# Side-chain swaps in a minibinder against a DUF5678 protein

The target was a DUF5678 domain-containing protein from Acidobacteriota: MASADVDRIIEEARRLPPDDKRRLREALDREEQAKVQPSDRAVDLSRELRWIEEHRSEYAGQWVAVRGDRLLSNGPNGKEVYEAARAAGDESPFVTRIEPTDDLPFGGW

The starting design was a 65-residue minibinder: GFLRLTPDEALRNFPNPEFAGRDVFLEYEPDPDDGRGLVINAFLEDDDGDWREVQLDGPYEIDLD

A model of the two together, with the target as the first chain:
């Protein structure tokens, strides 16, 4: 949106009655409100992470989409891997890339 | 589920400077009972449309309302 367009919108908003100005401000504040917040809960990915550890060498350097102990899709492009799992009926799989080197992704020796 | 955050939204929600100027894509598992979703993973999209993972510093949830 060009700066001149924003200036036009501001000028029109200034002419609103007080109640409409308040309503507009509240709507804009809701639009800018953070949709994402820290949580005390996390998705339990224990089964997915176990599957990944067990199959690391087979899929090194690829993206995978995993649900529980089941591989839904894999390939070189993460977005395509997600979309393939979604097309198979799972809209919330764990999608991640398996590292192409043995970097010990769990951080231990 | 899948939610795209604009660069401004990403900066407001995540104080990580890696997000500056980039869309952030969140994958979440919706909770049908409370209108929220638990974040599963996060991604940045490069100029070619390829994803790169973002390491989150903790668990997050999304207000789906």
């Amino acid at each position: 949106m060009a700066s001149a367009d924003v200036d036009r919108i501001i000028e029109e908003a200034r002419r609103l009655p007080p109640d409409d100005k308040r309503r507009l401000r509240e709507a804009l504040d809701r639009e800018e409100q953070a949709k994402v917040q820290p949580s005390d809960r996390a998705v339990d990915l224990s089964r997915e992470l176990r599957w990944i550890e067990e199959h690391r060498s087979e899929y090194a350097g690829q993206w995978v989409a995993v649900r529980g102990d089941r591989l839904l899709s894999n390939g070189p492009n993460g977005k395509e891997v997600y979309e393939a799992a979604r097309a198979a009926g799972d809209e919330s799989p764990f999608v991640t890339r398996i590292e192409p080197t043995d970097d010990l992704p769990f951080g231990g020796w | 589920g899948f939610l795209r955050l604009t660069p401004d939204e990403a900066l407001r929600n995540f104080p990580n400077p890696e997000f500056a100027g980039r869309d952030v894509f969140l994958e979440y598992e919706p909770d049908p009972d409370d209108g929220r979703g638990l974040v599963i993973n996060a991604f940045l999209e490069d100029d070619d449309g390829d994803w790169r993972e973002v390491q989150l510093d903790g668990p997050y949830e999304i207000d789906l309302d």

The site on the target had two main parts. An extended segment, roughly A34 to V43, offered backbone groups for strand pairing, the nonpolar V36 and the positively charged R41. The other part combined the target's aromatic W63 and Y82 with residues N77 to K79 and the stretch from E91 to R97. The binder met these surfaces with five strands, a helix and their connecting loops.

All structures and binding changes described here were computational predictions, with nothing measured in an experiment. Each design carried one swap and was compared with the parent, meaning the best design up to that point.

## The loop and helix along the extended segment

The first design carried D34→E, in the binder loop between strands 2 and 3, and predicted binding was essentially unchanged. Aspartate had formed a salt bridge with target R41, and glutamate, longer by one methylene, formed it too. Binder D63 also came to rest against target K35. A flexible arginine can probably meet either acid, leaving little to gain from extra reach. The starting design remained the parent.

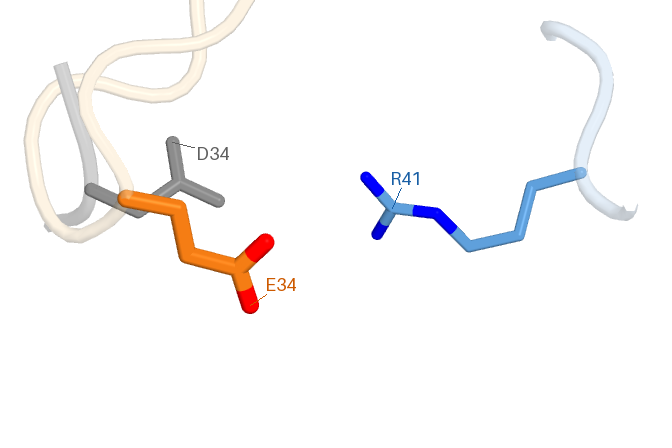
D34→E is shown with target R41, with the old side chain in gray, the new one in orange and the target residue in blue. The close-ups each come from a single predicted structure, whose polar contacts are dashed; the description keeps to bonds found in a majority of the models.

R12→Y, in the binder's helix, left predicted affinity about where it was. The arginine had donated a hydrogen bond to the backbone of target E32, whereas the tyrosine lay against target R30 and Q33. One peripheral interaction seems to have replaced another of similar worth, and the swap was not kept.

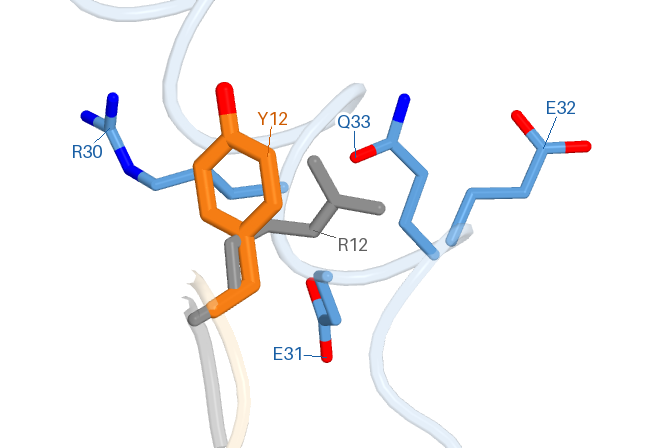
R12→Y is shown with target R30, E31, E32 and Q33.

## The strands facing target W63, Y82 and S92

F43→L, in binder strand 3, was predicted to weaken binding greatly. Phenylalanine had covered both W63 and V95 of the target, but leucine reached only W63. Elsewhere, binder G1 and N13 lost hydrogen bonds to the backbone of target E91 and V36, respectively, and binder R36 came near the like-charged target R41. New packing by binder I62 and D63 did not compensate. Leucine is hydrophobic, but it probably lacked the broad face needed to span this patch. F43 stayed.

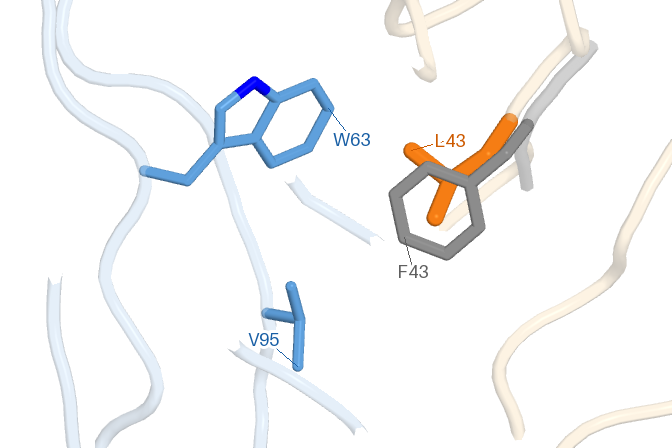
F43→L is shown with target W63 and V95.

With G1→P, at the start of binder strand 1, predicted affinity increased. Glycine had used its backbone to hydrogen-bond with target E91 and S92. Proline gave up those bonds and packed against the same residues, while binder E27 lost its contact with target P93. The ring adds nonpolar surface and restricts the backbone, which may have been worth more than hydrogen bonds at a mobile chain end. This design became the parent, and P1 was carried forward.

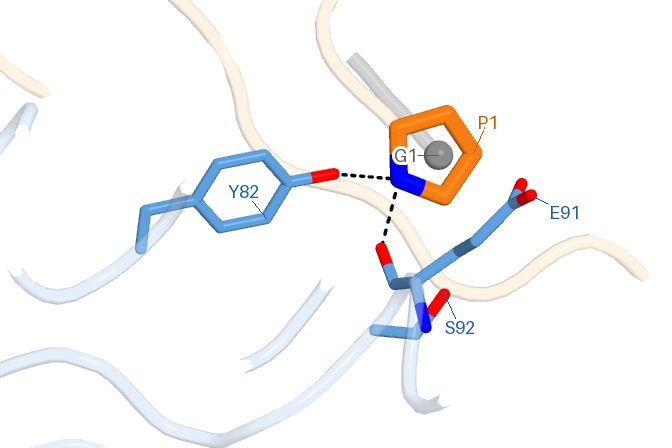
G1→P is shown with target Y82, E91 and S92.

## Around target R41 and V95

D34→S revisited the binder loop, and the predicted effect was neutral. The salt bridge to target R41 disappeared, and serine found no lasting partner. Binder N13 also lost its hydrogen bond to the backbone of target V36. Together with the glutamate result, this suggested that the bridge contributed little, perhaps because water competed for it or because binder D31 already paired with the same arginine. The parent kept D34.

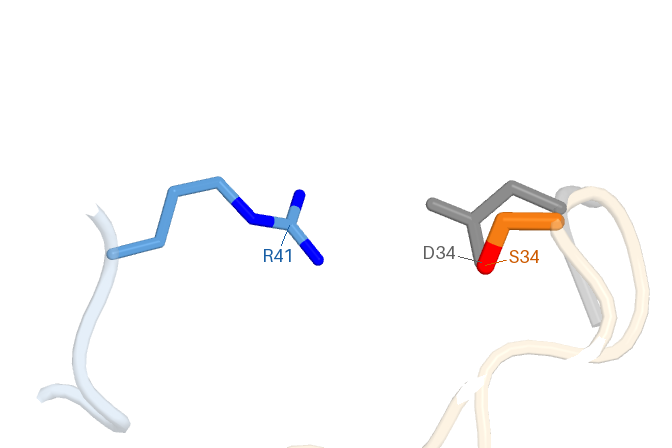
D34→S is shown with target R41.

L38→R, in binder strand 3, made no appreciable difference to predicted binding. Like leucine, arginine rested on target R41 and V43. Bringing one positive charge toward another can be costly, but arginine's hydrocarbon stem may have supplied the packing while its charged tip stayed in water. The swap was not adopted.

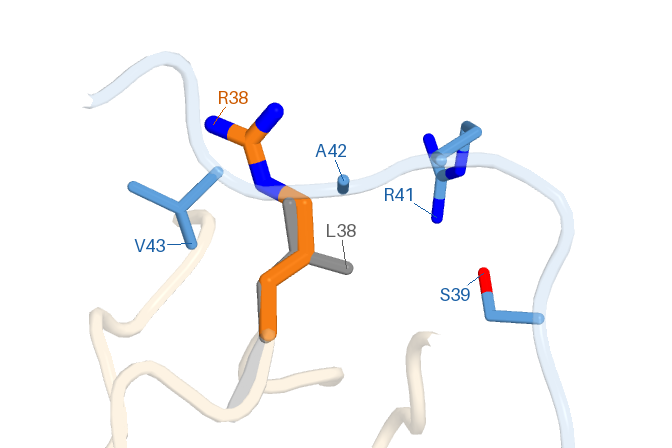
L38→R is shown with target S39, R41, A42 and V43.

Further along the same strand, N41→S reduced predicted binding. The binder's asparagine had hydrogen-bonded to the backbone of target V95, whereas serine only grazed target F94 and V95. Binder E27 gained packing on target S92 and P93, and binder E61 gained a salt bridge with target R41, without making up the loss. Serine can form hydrogen bonds, but it was probably too short to reach this one. N41 was retained.

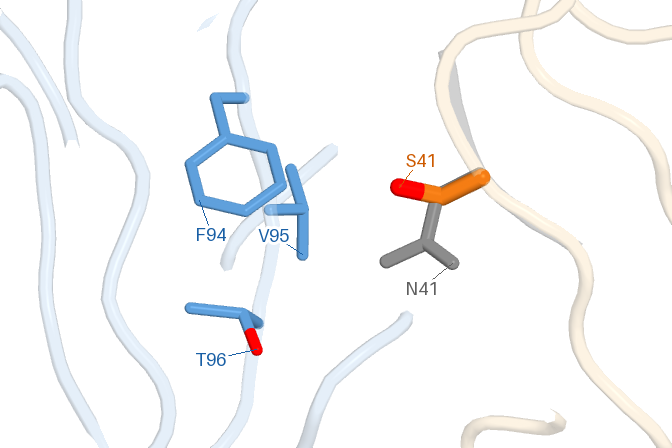
N41→S is shown with target F94, V95 and T96.

## The paired strand and the aromatic patch

For E61→I, in binder strand 5, the predicted effect was strongly negative. Glutamate had paired backbone to backbone with target Q37, hydrogen-bonded to it further, and lain against target Q37 and S39. The isoleucine design could not be placed reliably on the target, so its contacts were unknown. Isoleucine generally suits strands, but a branched, nonpolar side chain may have been a poor match for these polar neighbors. The parent stood.

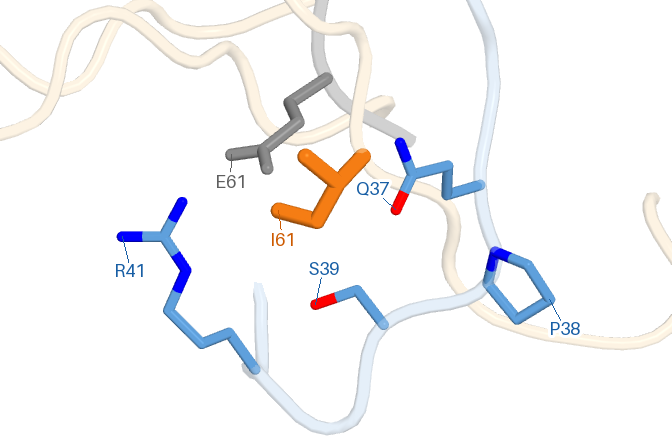
E61→I is shown with target Q37, P38, S39 and R41.

With W51→R, in binder strand 4, predicted affinity decreased sharply. Tryptophan had nestled among target W63, G78, K79 and Y82. With arginine, no trustworthy bound arrangement emerged, so any explanation rested on the parent's structure. The swap removed a large, flat ring from a partly aromatic site and would have put positive charge near target K79, and either could have hurt. W51 stayed.

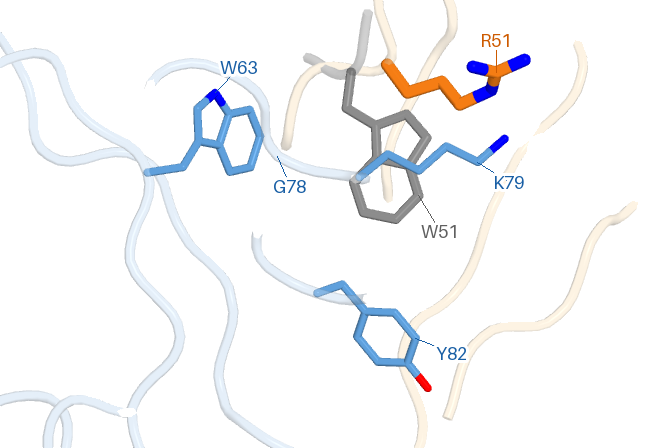
W51→R is shown laid onto the parent's pose, with target W63, G78, K79 and Y82.

E61→N, back in binder strand 5, was predicted to weaken binding substantially. Asparagine preserved the backbone pairing with target Q37 and the packing on target S39, and it added a hydrogen bond to S39. However, the other contacts with Q37 vanished, and binder L26 came away from target V36. Since both isoleucine and asparagine fared badly, polarity alone seemed insufficient, and glutamate's length, charge or both probably mattered. The swap was discarded.

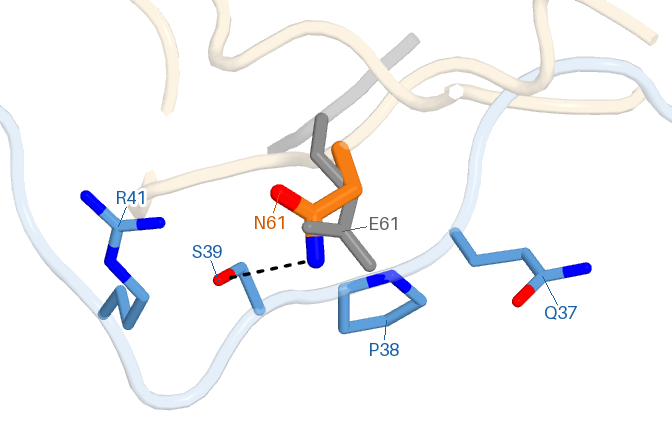
E61→N is shown with target Q37, P38, S39 and R41.

With F43→Q, in binder strand 3, predicted binding was greatly reduced. Glutamine, like leucine before it, touched target W63 but missed V95. Binder E27 also lost contact with target Y82, and binder Y28 and I40 lost their interactions with target S92. A nonpolar and a polar replacement had now left the same gap, pointing to the size and shape of the aromatic ring as the useful features. The parent kept F43.

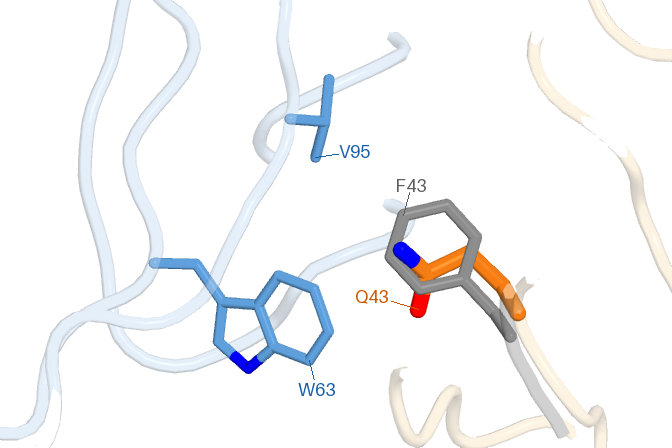
F43→Q is shown with target W63 and V95.

## Contacts with target S92 and V36

E29→D shortened an acid in binder strand 2, and predicted affinity held about level. Glutamate had only brushed target V43, R67 and S92. Aspartate settled against S92, while binder N13 lost its hydrogen bond to the backbone of target V36. With the charge conserved, these small changes may have cancelled or simply mattered little. The parent was unchanged.

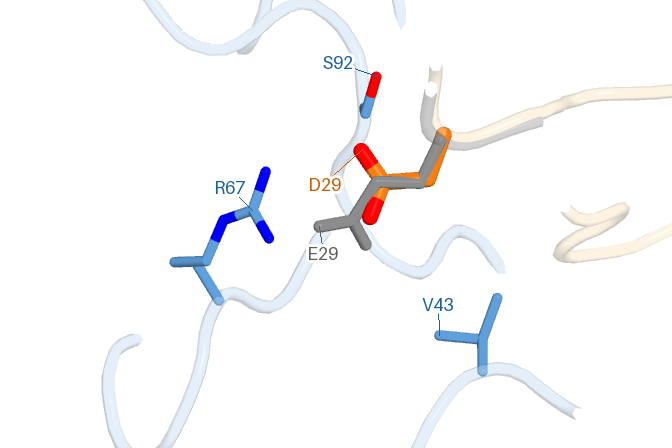
E29→D is shown with target V43, R67 and S92.

F14→M, in the loop after the binder's helix, had a neutral predicted effect. Both side chains leaned on target V36. Flexible, nonpolar methionine apparently covered the valine about as well as a ring did, so this contact did not seem to require an aromatic residue. The swap was not carried forward.

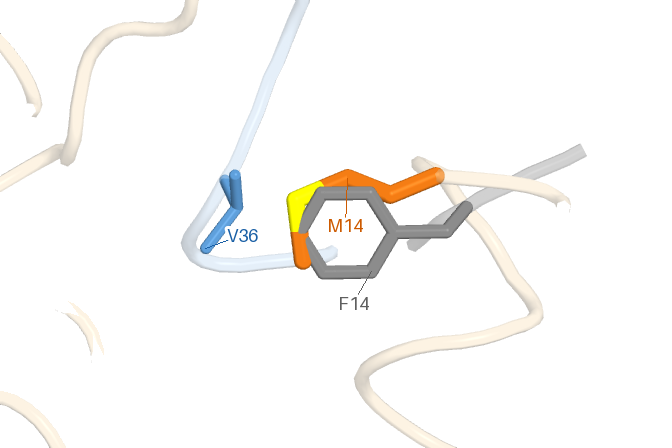
F14→M is shown with target V36.

Y60→N, in binder strand 5, brought a large decrease in predicted affinity. Tyrosine had stretched across target V36, Q37 and P38, beside the backbone hydrogen bonds joining the two proteins. The variant's position on the target was too uncertain to assign contacts. Aromatic rings pack well against proline and valine, and a small amide probably could not give the paired strands the same support. Y60 stayed.

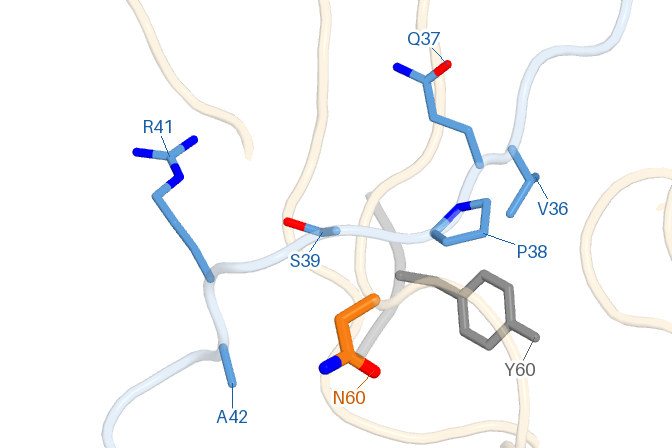
Y60→N is shown laid onto the parent's pose, with target V36, Q37, P38, S39, R41 and A42.

## The binder's helix and first strand

The helix swap R12→Y was tried again, now on the parent containing P1, and predicted binding was about the same. Here neither arginine nor tyrosine held a persistent contact with the target. Binder E61 gained a salt bridge with target R41, and binder P59 lost its packing on target S39. Position 12 thus appeared peripheral in both backgrounds, and arginine remained.

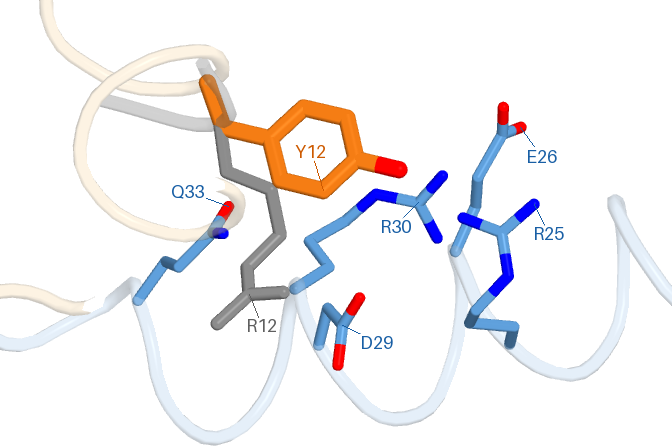
R12→Y is shown with target R25, E26, D29, R30 and Q33.

F2→M, in binder strand 1, was predicted to strengthen binding. Methionine packed against target Y82, as phenylalanine had. Binder E61 gained the bridge to target R41 and binder P59 lost its packing on target S39, but the same shifts had accompanied the neutral R12→Y design. The contacts therefore did not explain the gain, although a flexible thioether might fit the tyrosine ring more comfortably. This design, carrying P1 and M2, became the parent.

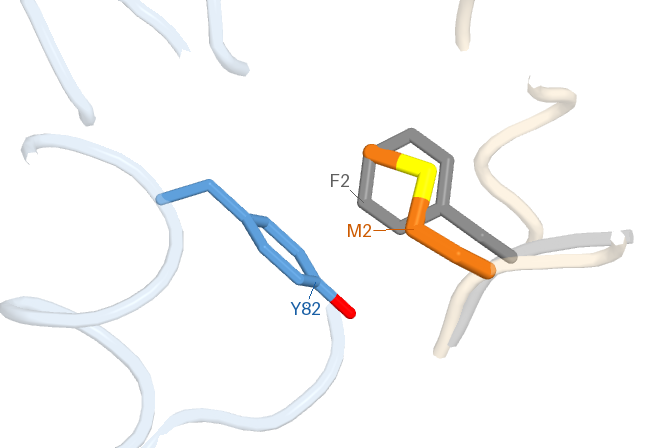
F2→M is shown with target Y82.

N13→D, in the binder's helix, left predicted binding effectively unchanged. In this parent, asparagine had simply rested on target V36. Aspartate kept that contact, reached target A34 and hydrogen-bonded to the backbone of target K35 and V36. Among other shifts, binder E9 formed a salt bridge with target K35, while binder E61 lost its packing on target Q37. The cost of stripping water from a carboxylate may have offset the added contacts. The swap was not kept.

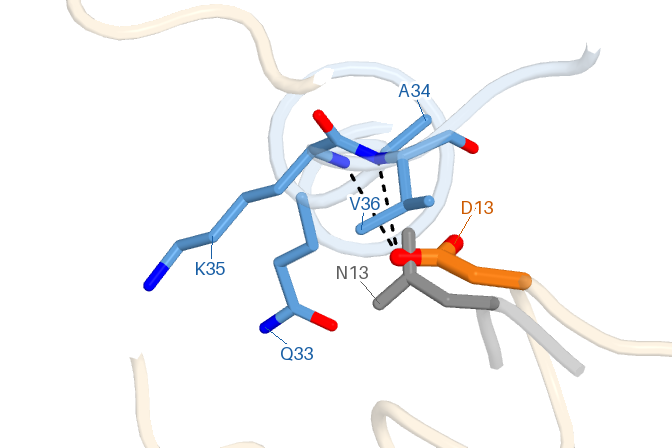
N13→D is shown with target Q33, A34, K35 and V36.

The predicted effect of L3→K, in binder strand 1, was negative. Leucine had made only glancing contact with target V36, and lysine scarcely reached target A34, while binder I62 gained packing on V36. These contacts offered no clear cause. Leucine may have supported the binder's own hydrophobic packing, a role poorly suited to a charged side chain. L3 was retained.

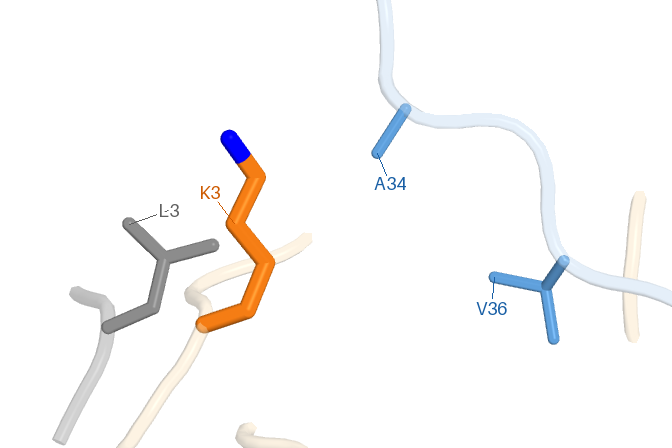
L3→K is shown with target A34 and V36.

## The interface as a whole

The best design carried G1→P + F2→M: PMLRLTPDEALRNFPNPEFAGRDVFLEYEPDPDDGRGLVINAFLEDDDGDWREVQLDGPYEIDLD

Its predicted binding was greatly improved over the starting design, and its interface was modelled with confidence.

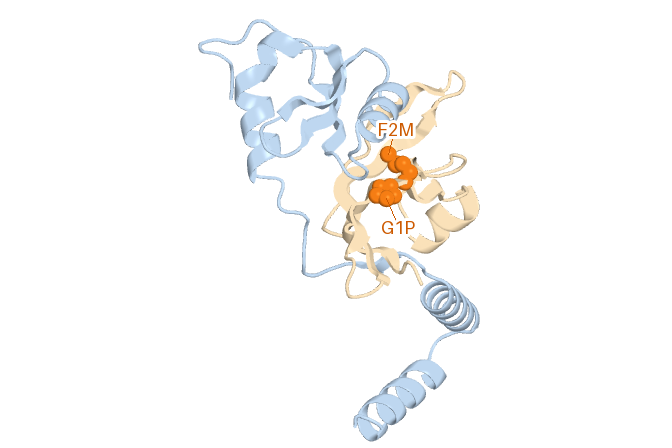
The whole final complex is shown with the target in pale blue, the binder in pale orange and the side chains from G1→P + F2→M as orange spheres.

The predictions favored a binder anchored by large aromatic side chains: F43 across target W63 and V95, W51 among target W63, G78, K79 and Y82, and Y60 along target V36 to P38. They also favored polar side chains with enough reach, namely glutamate at binder position 61 beside target Q37 and asparagine at position 41 for the backbone of target V95. At the binder's N-terminus, they preferred proline against target E91 and S92, followed by methionine against target Y82.

Binder positions 12, 13, 14, 29, 34 and 38 tolerated the replacements tried, with no clear predicted benefit even when contacts were added. The changes to avoid, according to the predictions, were replacing the aromatic anchors with smaller or charged side chains, shortening N41, exchanging E61 for a shorter uncharged residue, and putting a positive charge in place of L3.